# Side-chain replacements in a minibinder against a bacterial rhodanese domain

A loop tyrosine, preceded by an alanine and a glycine and flanked by helices, distinguished the binding site on this bacterial rhodanese domain-containing protein. The binder was a 92-residue miniprotein. All structures and binding effects described here were computed, and none was measured.

Target sequence: MVARKTIDELLAQARAGLVRVGPHEARDAIRGGALLIDIRSESQRAADGIVPDAIWFARNVLEWRCDPSCEARDDRVGGLERRLIVMCDAGYQSSLGAATLQQLGFASATDLVGGFQAWRAAGLQVAALVETSETR

Starting binder sequence: SYEQVEVEAKGKTYVVRVYKEEKDTYRGEVYDEDAEELLTSLTIIAPPGVDIVEVLSAKGEDAKYAALFVQLFDEDGNVYEGNLEDVLEKVL

Folding the sequences together gives this model.
């Protein structure tokens, strides 16, 4: 049998390598060139709104959108030196995502403490998710 | 309604009243030991399904793991590292 770890152990392991940021530090980092990546579901974004300066890669595709070797990579990610800040809803799954991005070579990757909930609670800018096409 | 947790910090006992808000977010009102004076407030974000009182009450060897379950912010939205006791040492 493969030795198992609990989710608590995985979270602790992920966070040991992260220099996590709170909402105000994240905002300042974005202004300095860091990339905020919203990994929330489409329904969460539709229900609660978005951070206007963030890009969106749902959690299930995050690694493929970031990995430099992947055909699906999004050019907005930039090089391995780019500071990537992963944002989920409450600041738990994003720690796992950020640790994986460090394994892909983004040495400065981290996540947002408290996620979107903390960002909104801190009074930082949020916008409604806006459809870009009248027809579907 | 609220749940209540007693916390020792800086050699004193404090009473924290924990109010559930939306989703997995709570507001923690921090009082003196007699629960007569509101000293500060915290925003508390936890994973779904945790017993928030049990996590916030963690002491001794369990306290280090409690910090993995709660994310604590002061009234201005600044994040603090550590469990509830560690945060109160910094904000009080």
């Amino acid at each position: 049998m493969v030795a198992r770890k609990t989710i608590d152990e995985l979270l602790a392991q992920a966070r040991a390598g992260l220099v996590r940021v709170g909402p105000h530090e994240a905002r300042d980092a974005i202004r300095g060139g860091a990339l905020l990546i919203d990994i929330r579901s489409e329904s969460q974004r539709a229900a609660d709104g978005i951070v206007p300066d963030a890009i969106w890669f749902a959690r299930n595709v995050l690694e493929w959108r970031c990995d430099p070797s992947c055909e699906a990579r999004d050019d907005r990610v930039g090089g391995l030196e780019r500071r990537l800040i992963v944002m989920c809803d409450a600041g738990y799954q994003s720690s796992l995502g950020a640790a994986t991005l460090q394994q892909l070579g983004f040495a400065s990757a981290t996540d947002l403490v408290g996620g979107f909930q903390a960002w909104r609670a801190a009074g930082l800018q949020v916008a409604a998710l806006v459809e870009t096409s009248e027809t579907r | 309604s609220y749940e209540q947790v007693e916390v020792e910090a800086k050699g004193k006992t404090y009473v924290v009243r924990v109010y559930k808000e939306e989703k997995d977010t709570y507001r923690g009102e921090v009082y003196d030991e007699d629960a007569e004076e509101l000293l500060t407030s915290l925003t508390i974000i936890a994973p779904p399904g945790v017993d928030i009182v049990e996590v916030l009450s963690a002491k001794g060897e369990d306290a280090k793991y409690a910090a993995l379950f709660v994310q604590l912010f002061d009234e201005d939205g600044n994040v603090y590292e550590g469990n509830l006791e560690d945060v109160l040492e910094k904000v009080l």

Each trial made replacements in the parent, the best design up to that point.

## The acidic residues and the target's first helix

Introducing K23F and F69E together gave a large predicted decline in binding. Binder K23, in a loop, had formed salt bridges with target D48 and D89, while F69, in the second helix, had packed against target D8 and hydrogen-bonded through the backbone to target Y92. The variant could not be placed reliably. Losing a positive charge and adding a negative one, both near aspartates, may each have contributed.

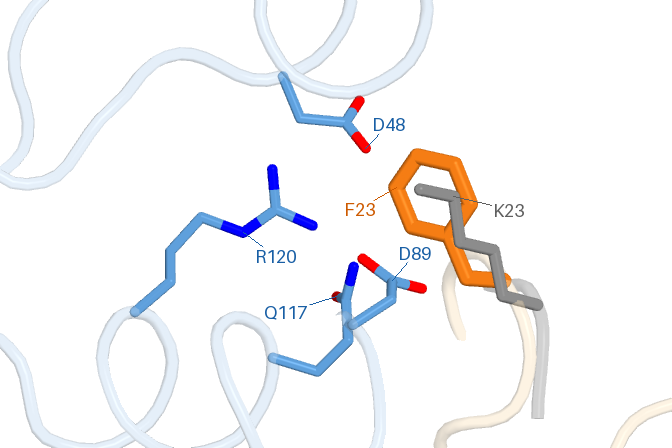
Binder K23F is shown with target D48, D89, Q117 and R120, with the old side chain gray, the new one orange and the target residues blue. These views use one predicted model apiece and draw its polar contacts as dashes; a bond that most other predictions lack is treated as absent in the text.

The L68F variant was expected to bind more weakly than the parent. Binder L68, also in the second helix, had rested on target A12 and made a backbone hydrogen bond to R15. With phenylalanine the pose became uncertain, perhaps because a rigid ring fitted poorly against the target helix.

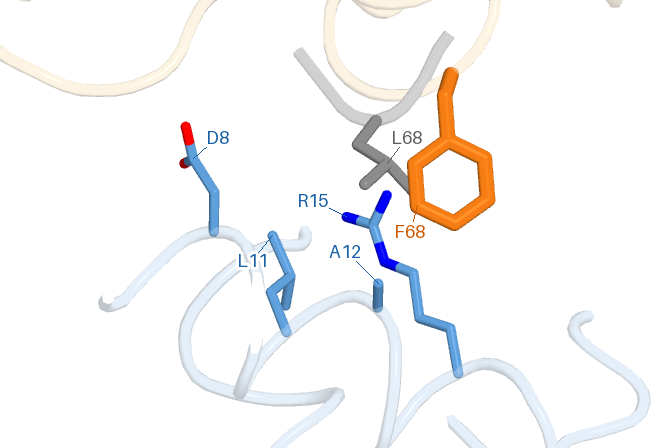
Binder L68F is shown with target D8, L11, A12 and R15.

Relative to the parent, L68Y greatly weakened the predicted association. No dependable model showed what became of the leucine's contacts with target A12 and R15. Both aromatic results suggested limited room for a ring.

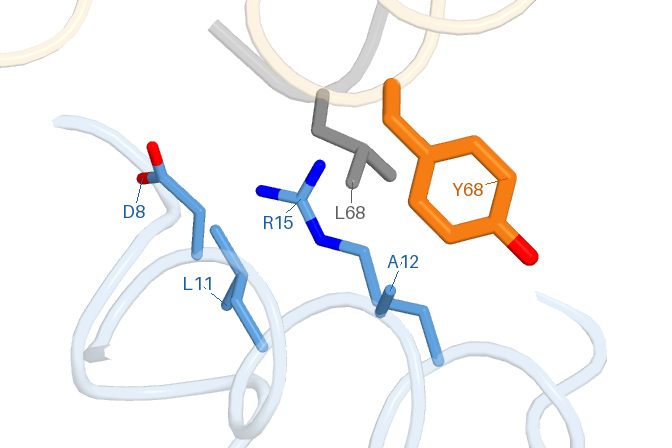
Binder L68Y is shown with target D8, L11, A12 and R15.

## The binder's fifth strand and the turn before it

Introducing F73H brought a steep fall in predicted binding. In the fifth strand, binder F73 had covered target V113, G114 and A118, and the variant had no well-defined pose. Histidine is smaller and more polar, which probably suited this nonpolar patch poorly.

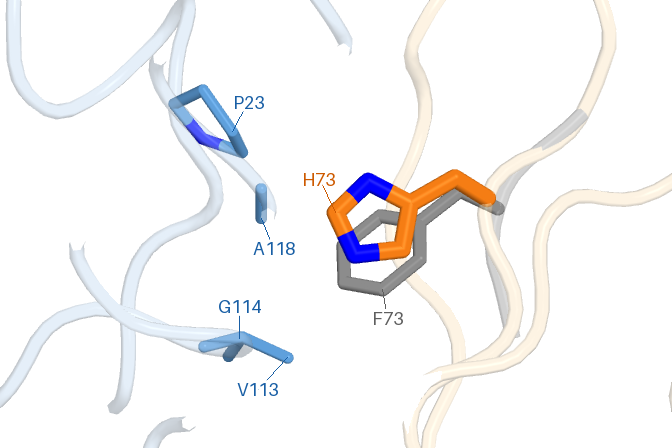
Binder F73H, laid onto the parent's pose, is shown with target P23, V113, G114 and A118.

The F69L and N78S double variant was expected to bind far more weakly than the parent. Binder F69 had lain against target D8, whereas loop residue N78 had only grazed target H24. The resulting complex was too uncertain to interpret, and the two effects could not be separated.

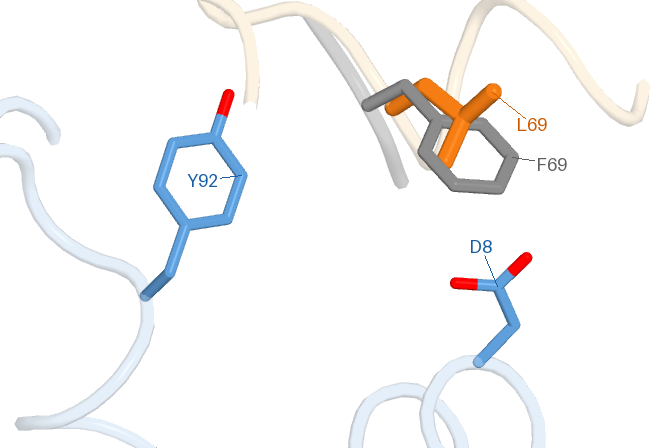
Binder F69L is shown with target D8 and Y92.

Relative to the parent, Q71T sharply weakened the modelled association. Binder Q71, in the fifth strand, had hydrogen-bonded to target R20 and Y92 and to the backbone of A90 and G114, while packing against G91, Y92 and V113. No reliable pose remained. Threonine presumably lacked the reach of glutamine, whose terminal amide can both donate and accept hydrogen bonds.

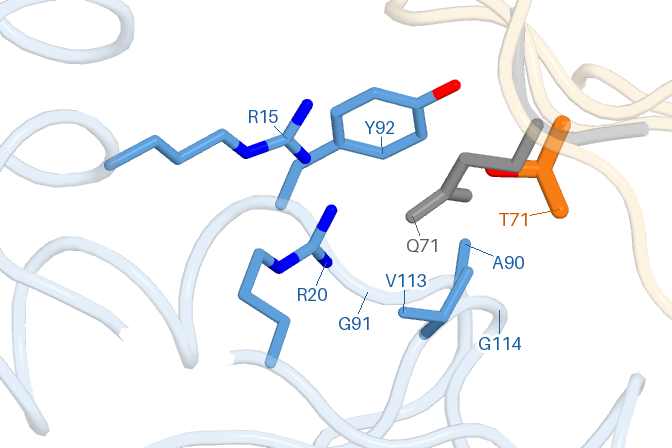
Binder Q71T is shown with target R15, R20, A90, G91, Y92, V113 and G114.

Introducing F69R and V70S produced a large predicted improvement in binding, and this variant became the parent. Binder R69 formed a salt bridge with target D8 in place of the phenylalanine's packing and backbone hydrogen bond. In the adjoining loop, S70 made a backbone hydrogen bond to target Y92, which valine had only brushed. Binder K23 and D24 gained contacts with target Q117, although D24 also approached the like-charged D89 and binder L68 lost its bond to target R15. Charge pairing and a more polar turn were both plausible contributors.

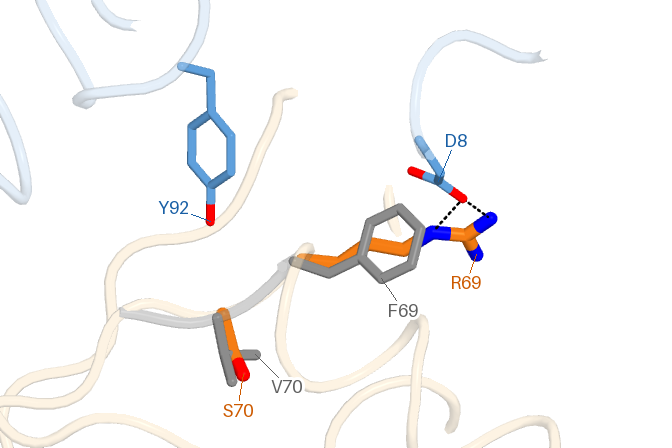
Binder F69R and V70S are shown with target D8 and Y92.

## Loops and strands around the target's tyrosine and C-terminal helix

The A46W and P47W double variant was expected to show much weaker binding than the parent. In this binder loop, A46 had lightly touched target A90 and Y92, and P47 had packed against Y92. The variant lacked a trustworthy pose. Adjacent tryptophans may have crowded the tyrosine, or the loop may have needed the proline's rigidity.

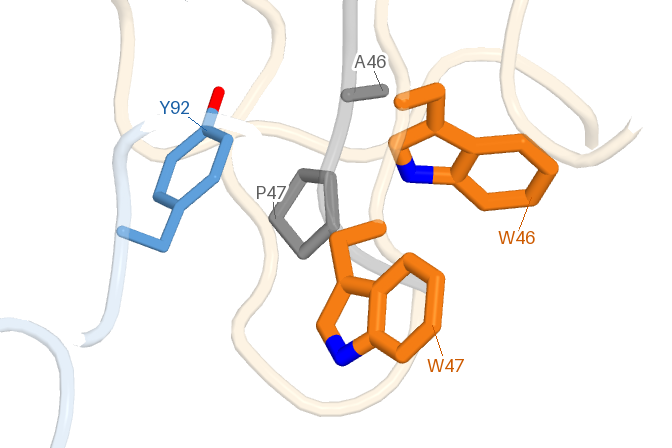
Binder P47W and A46W, laid onto the parent's pose, are shown with target Y92.

Relative to the parent, I45L with S70D severely weakened the predicted association. Binder I45, in the fourth strand, had packed against target A90, G114, Q117 and A118, and both it and S70 had made backbone hydrogen bonds to target Y92. The variant's placement was unresolved. Altered branching at 45 or a new negative charge at 70 could have been responsible.

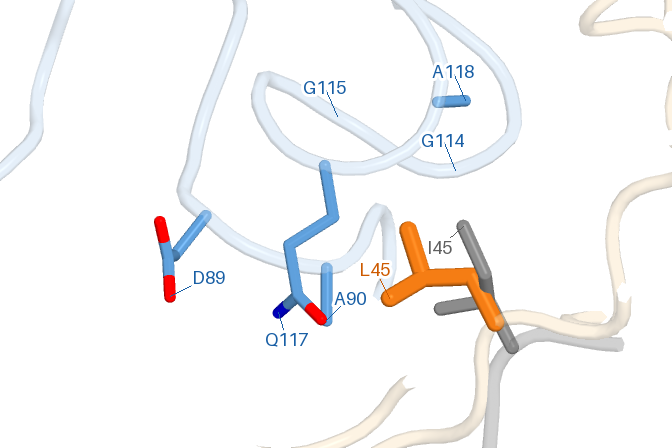
Binder I45L, laid onto the parent's pose, is shown with target D89, A90, G114, G115, Q117 and A118.

Introducing D24N and N78K, both in binder loops, led to a large predicted loss of binding. N24 kept the hydrogen bonds to target Q117 and removed the like-charge pairing with D89, but no longer packed on A90. K78 made no consistent contact where asparagine had grazed target H24, and binder Q71 lost its hydrogen bond to target Y92. These modest changes did not clearly explain so large a decline.

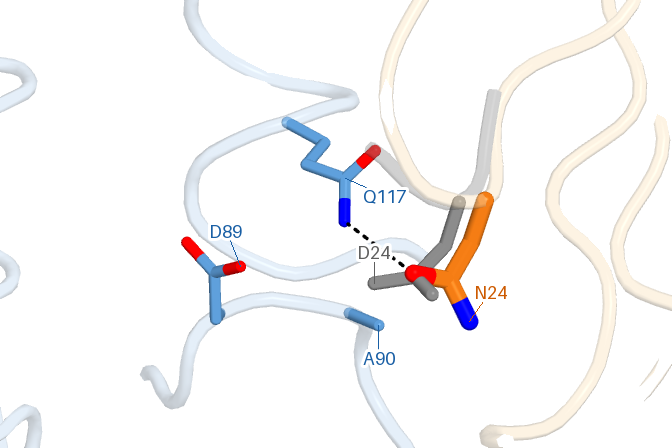
Binder D24N is shown with target D89, A90 and Q117.

The E22I variant was expected to bind more strongly than the parent and was carried forward. In the second strand, binder E22 had skimmed target Q117 and R120, and isoleucine skimmed only Q117. Binder R69 gained a backbone hydrogen bond to target Y92. With so little direct contact, the benefit may have been indirect, since β-branched residues favor strands.

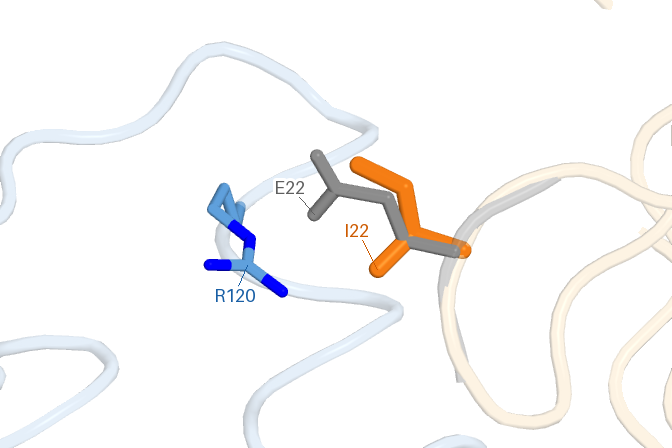
Binder E22I is shown with target R120.

Relative to the parent, S70V greatly weakened the computed association. In this comparison both serine and valine made only slight contact with target Y92, so the contacts offered no explanation. The reversal did isolate the serine, showing that it mattered even with binder R69 present, possibly by suiting the loop's conformation.

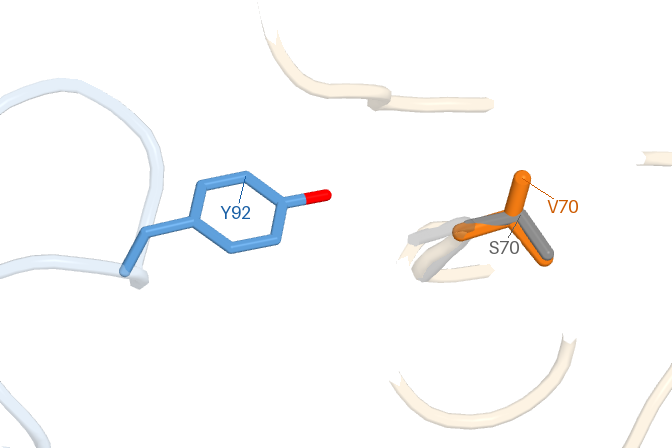
Binder S70V is shown with target Y92.

Introducing G77M improved predicted binding, and the variant became the parent. The binder's loop glycine had only skirted target P23, H24 and A122, whereas methionine packed against A118, A121 and A122. Its flexible, nonpolar chain probably suited this alanine-rich helix face. Binder D24 also gained packing on target Q117, and binder V79 on target G22. Binder Q71 lost its hydrogen bond to target Y92, suggesting that this bond was dispensable.

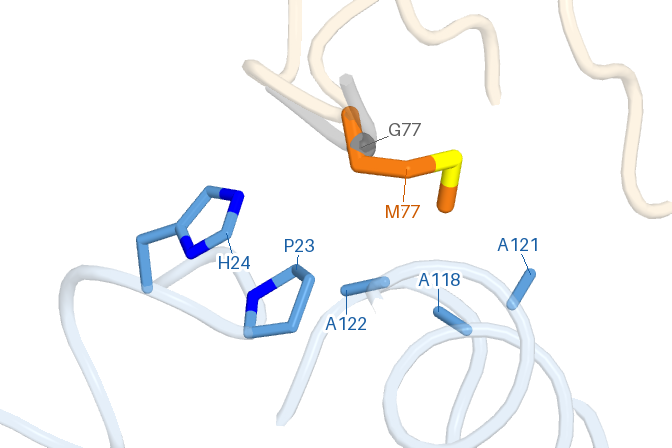
Binder G77M is shown with target P23, H24, A118, A121 and A122.

The I22V variant was expected to bind about as well as the parent and was not retained. Valine lightly touched target R120 as well as Q117, and binder Q71 stopped packing on target G91. The similar performance of two β-branched residues was consistent with a structural role for this position.

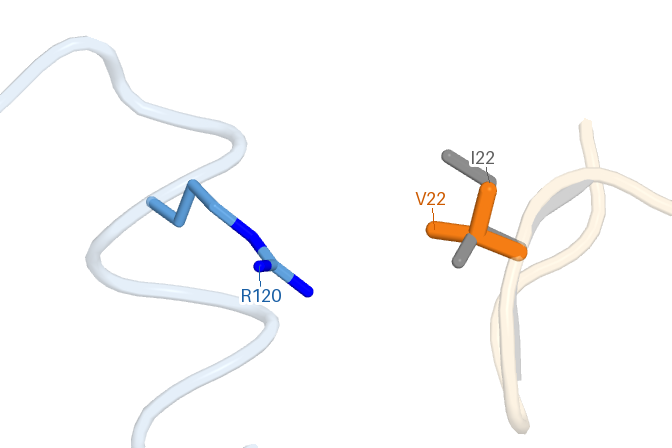
Binder I22V is shown with target R120.

## The fourth strand and the second helix of the binder

Relative to the parent, I45M weakened the predicted association. Methionine kept the packing on target A90, G114 and Q117 and the backbone bond to Y92, but lost A118. Binder Q71 regained its bond to target Y92, while binder K23 and D24 lost some contact with target Q117, and D24 was no longer close to target D89. An unbranched chain apparently fitted this surface less well.

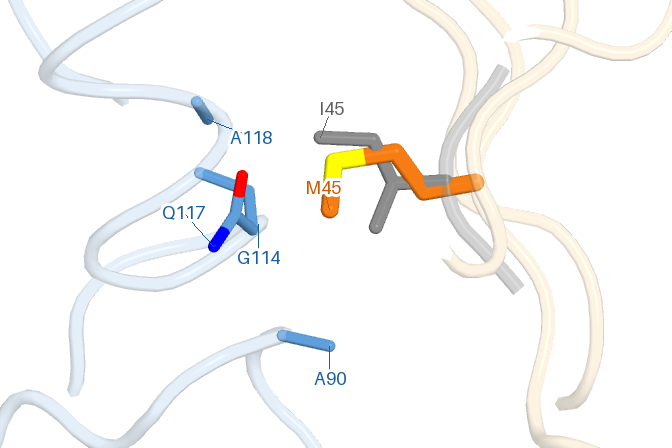
Binder I45M is shown with target A90, G114, Q117 and A118.

Introducing A46G gave no appreciable shift in predicted binding, and the parent was kept. Like alanine, glycine sat at the fringe of target A90 and Y92. Binder K23 gained packing on target D48 and binder Q71 bonded to target Y92, while binder L68 lost a backbone bond to Y92 and V79 lost contact with target G22. The alanine's methyl group appeared to contribute little.

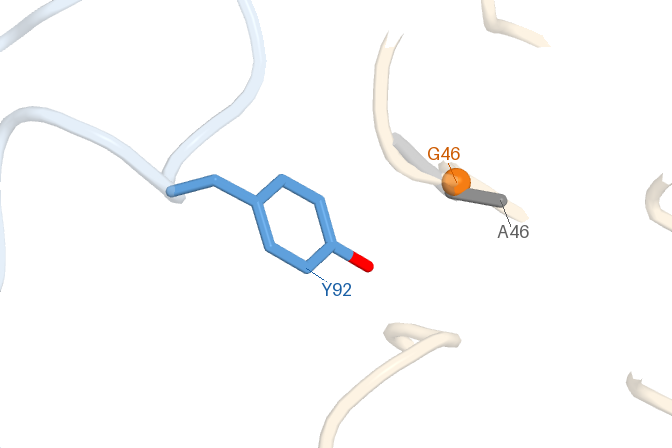
Binder A46G is shown with target Y92.

The L68I and D76I double variant was expected to bind much more weakly than the parent. Binder L68 had packed on target D8 and A12, with backbone hydrogen bonds to R15 and Y92, and loop residue D76 had made one to target H24. No credible pose emerged. β-branching may have disturbed the helix, or the loop may have needed its aspartate.

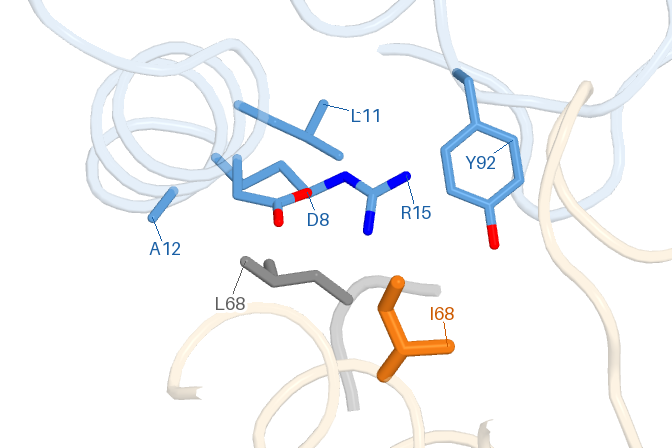
Binder L68I, laid onto the parent's pose, is shown with target D8, L11, A12, R15 and Y92.

Relative to the parent, I45E drastically weakened the modelled association. The variant could not be positioned with confidence. Exchanging the isoleucine that covered target A90, G114, Q117 and A118 for a carboxylate probably put a charge on a largely nonpolar surface, near the acidic target D89.

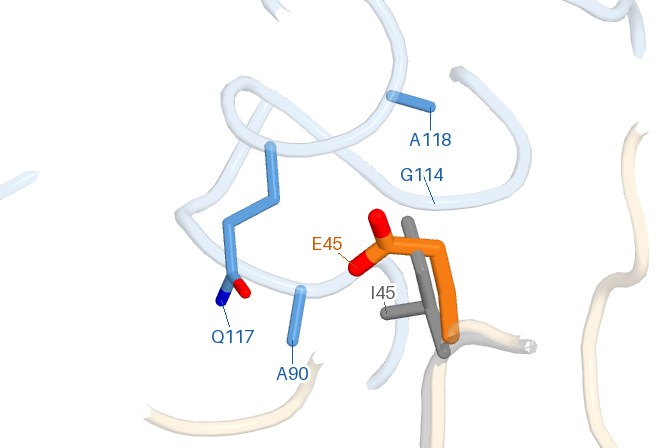
Binder I45E, laid onto the parent's pose, is shown with target A90, G114, Q117 and A118.

Introducing I45Y caused a large predicted decline in binding. Tyrosine kept the backbone bond to target Y92, packed on G114, Q117 and A118, and added a hydrogen bond to the Q117 backbone. However, it lost target A90, and binder D24 lost its hydrogen bonds to Q117 along with its proximity to D89. The ring may have displaced the neighboring binder loop, and every result at 45 was consistent with a close fit to isoleucine.

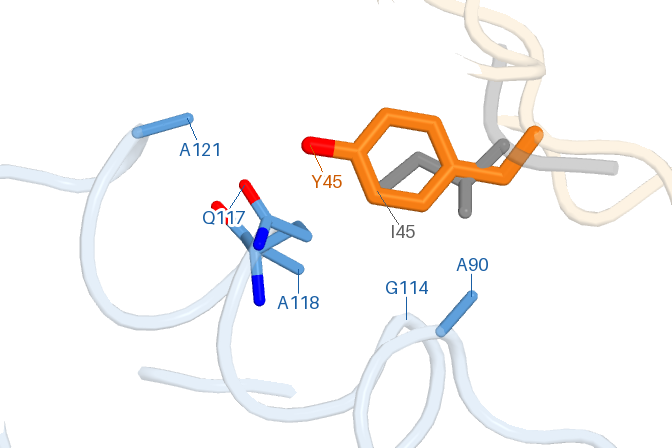
Binder I45Y is shown with target A90, G114, Q117, A118 and A121.

## The preferred design and the requirements of the site

The best design carried E22I, F69R, V70S and G77M. It was predicted to bind far better than the starting design, with a confidently modelled interface.

Final binder sequence: SYEQVEVEAKGKTYVVRVYKEIKDTYRGEVYDEDAEELLTSLTIIAPPGVDIVEVLSAKGEDAKYAALRSQLFDEDMNVYEGNLEDVLEKVL

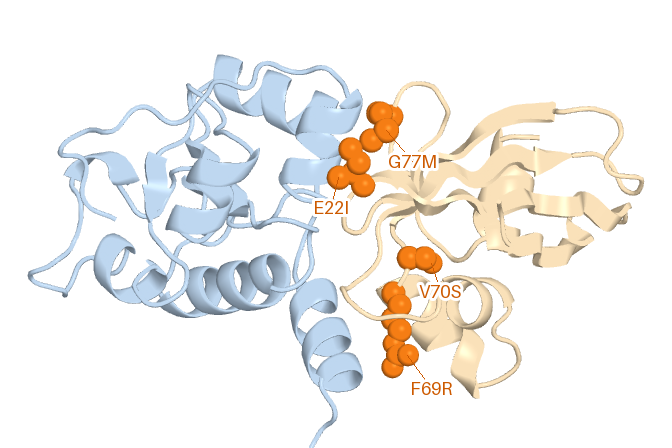
The final complex is shown with the target pale blue, the binder pale orange and the side chains that differ from the start as orange spheres.

The predictions favored nonpolar side chains of the right shape over the target's small residues: binder I45 on A90, G114 and A118, F73 on V113 and A118, M77 on A118, A121 and A122, and L68 on A12. At the center they favored glutamine at binder 71, reaching target R20 and the backbone of A90 and G114, and serine at 70 beside target Y92, which also drew backbone hydrogen bonds from several binder residues. Binder K23 and R69 complemented target D48, D89 and D8, although neither was tested alone. Either isoleucine or valine served at binder 22, and either alanine or glycine at 46.

The predictions disfavored aromatic rings at binder 68, methionine, glutamate or tyrosine at 45, valine at 70, threonine at 71 and histidine at 73. Tryptophans at 46 and 47, and acidic residues at 69 or 70, also fared poorly, though only in paired replacements that left their individual effects unknown.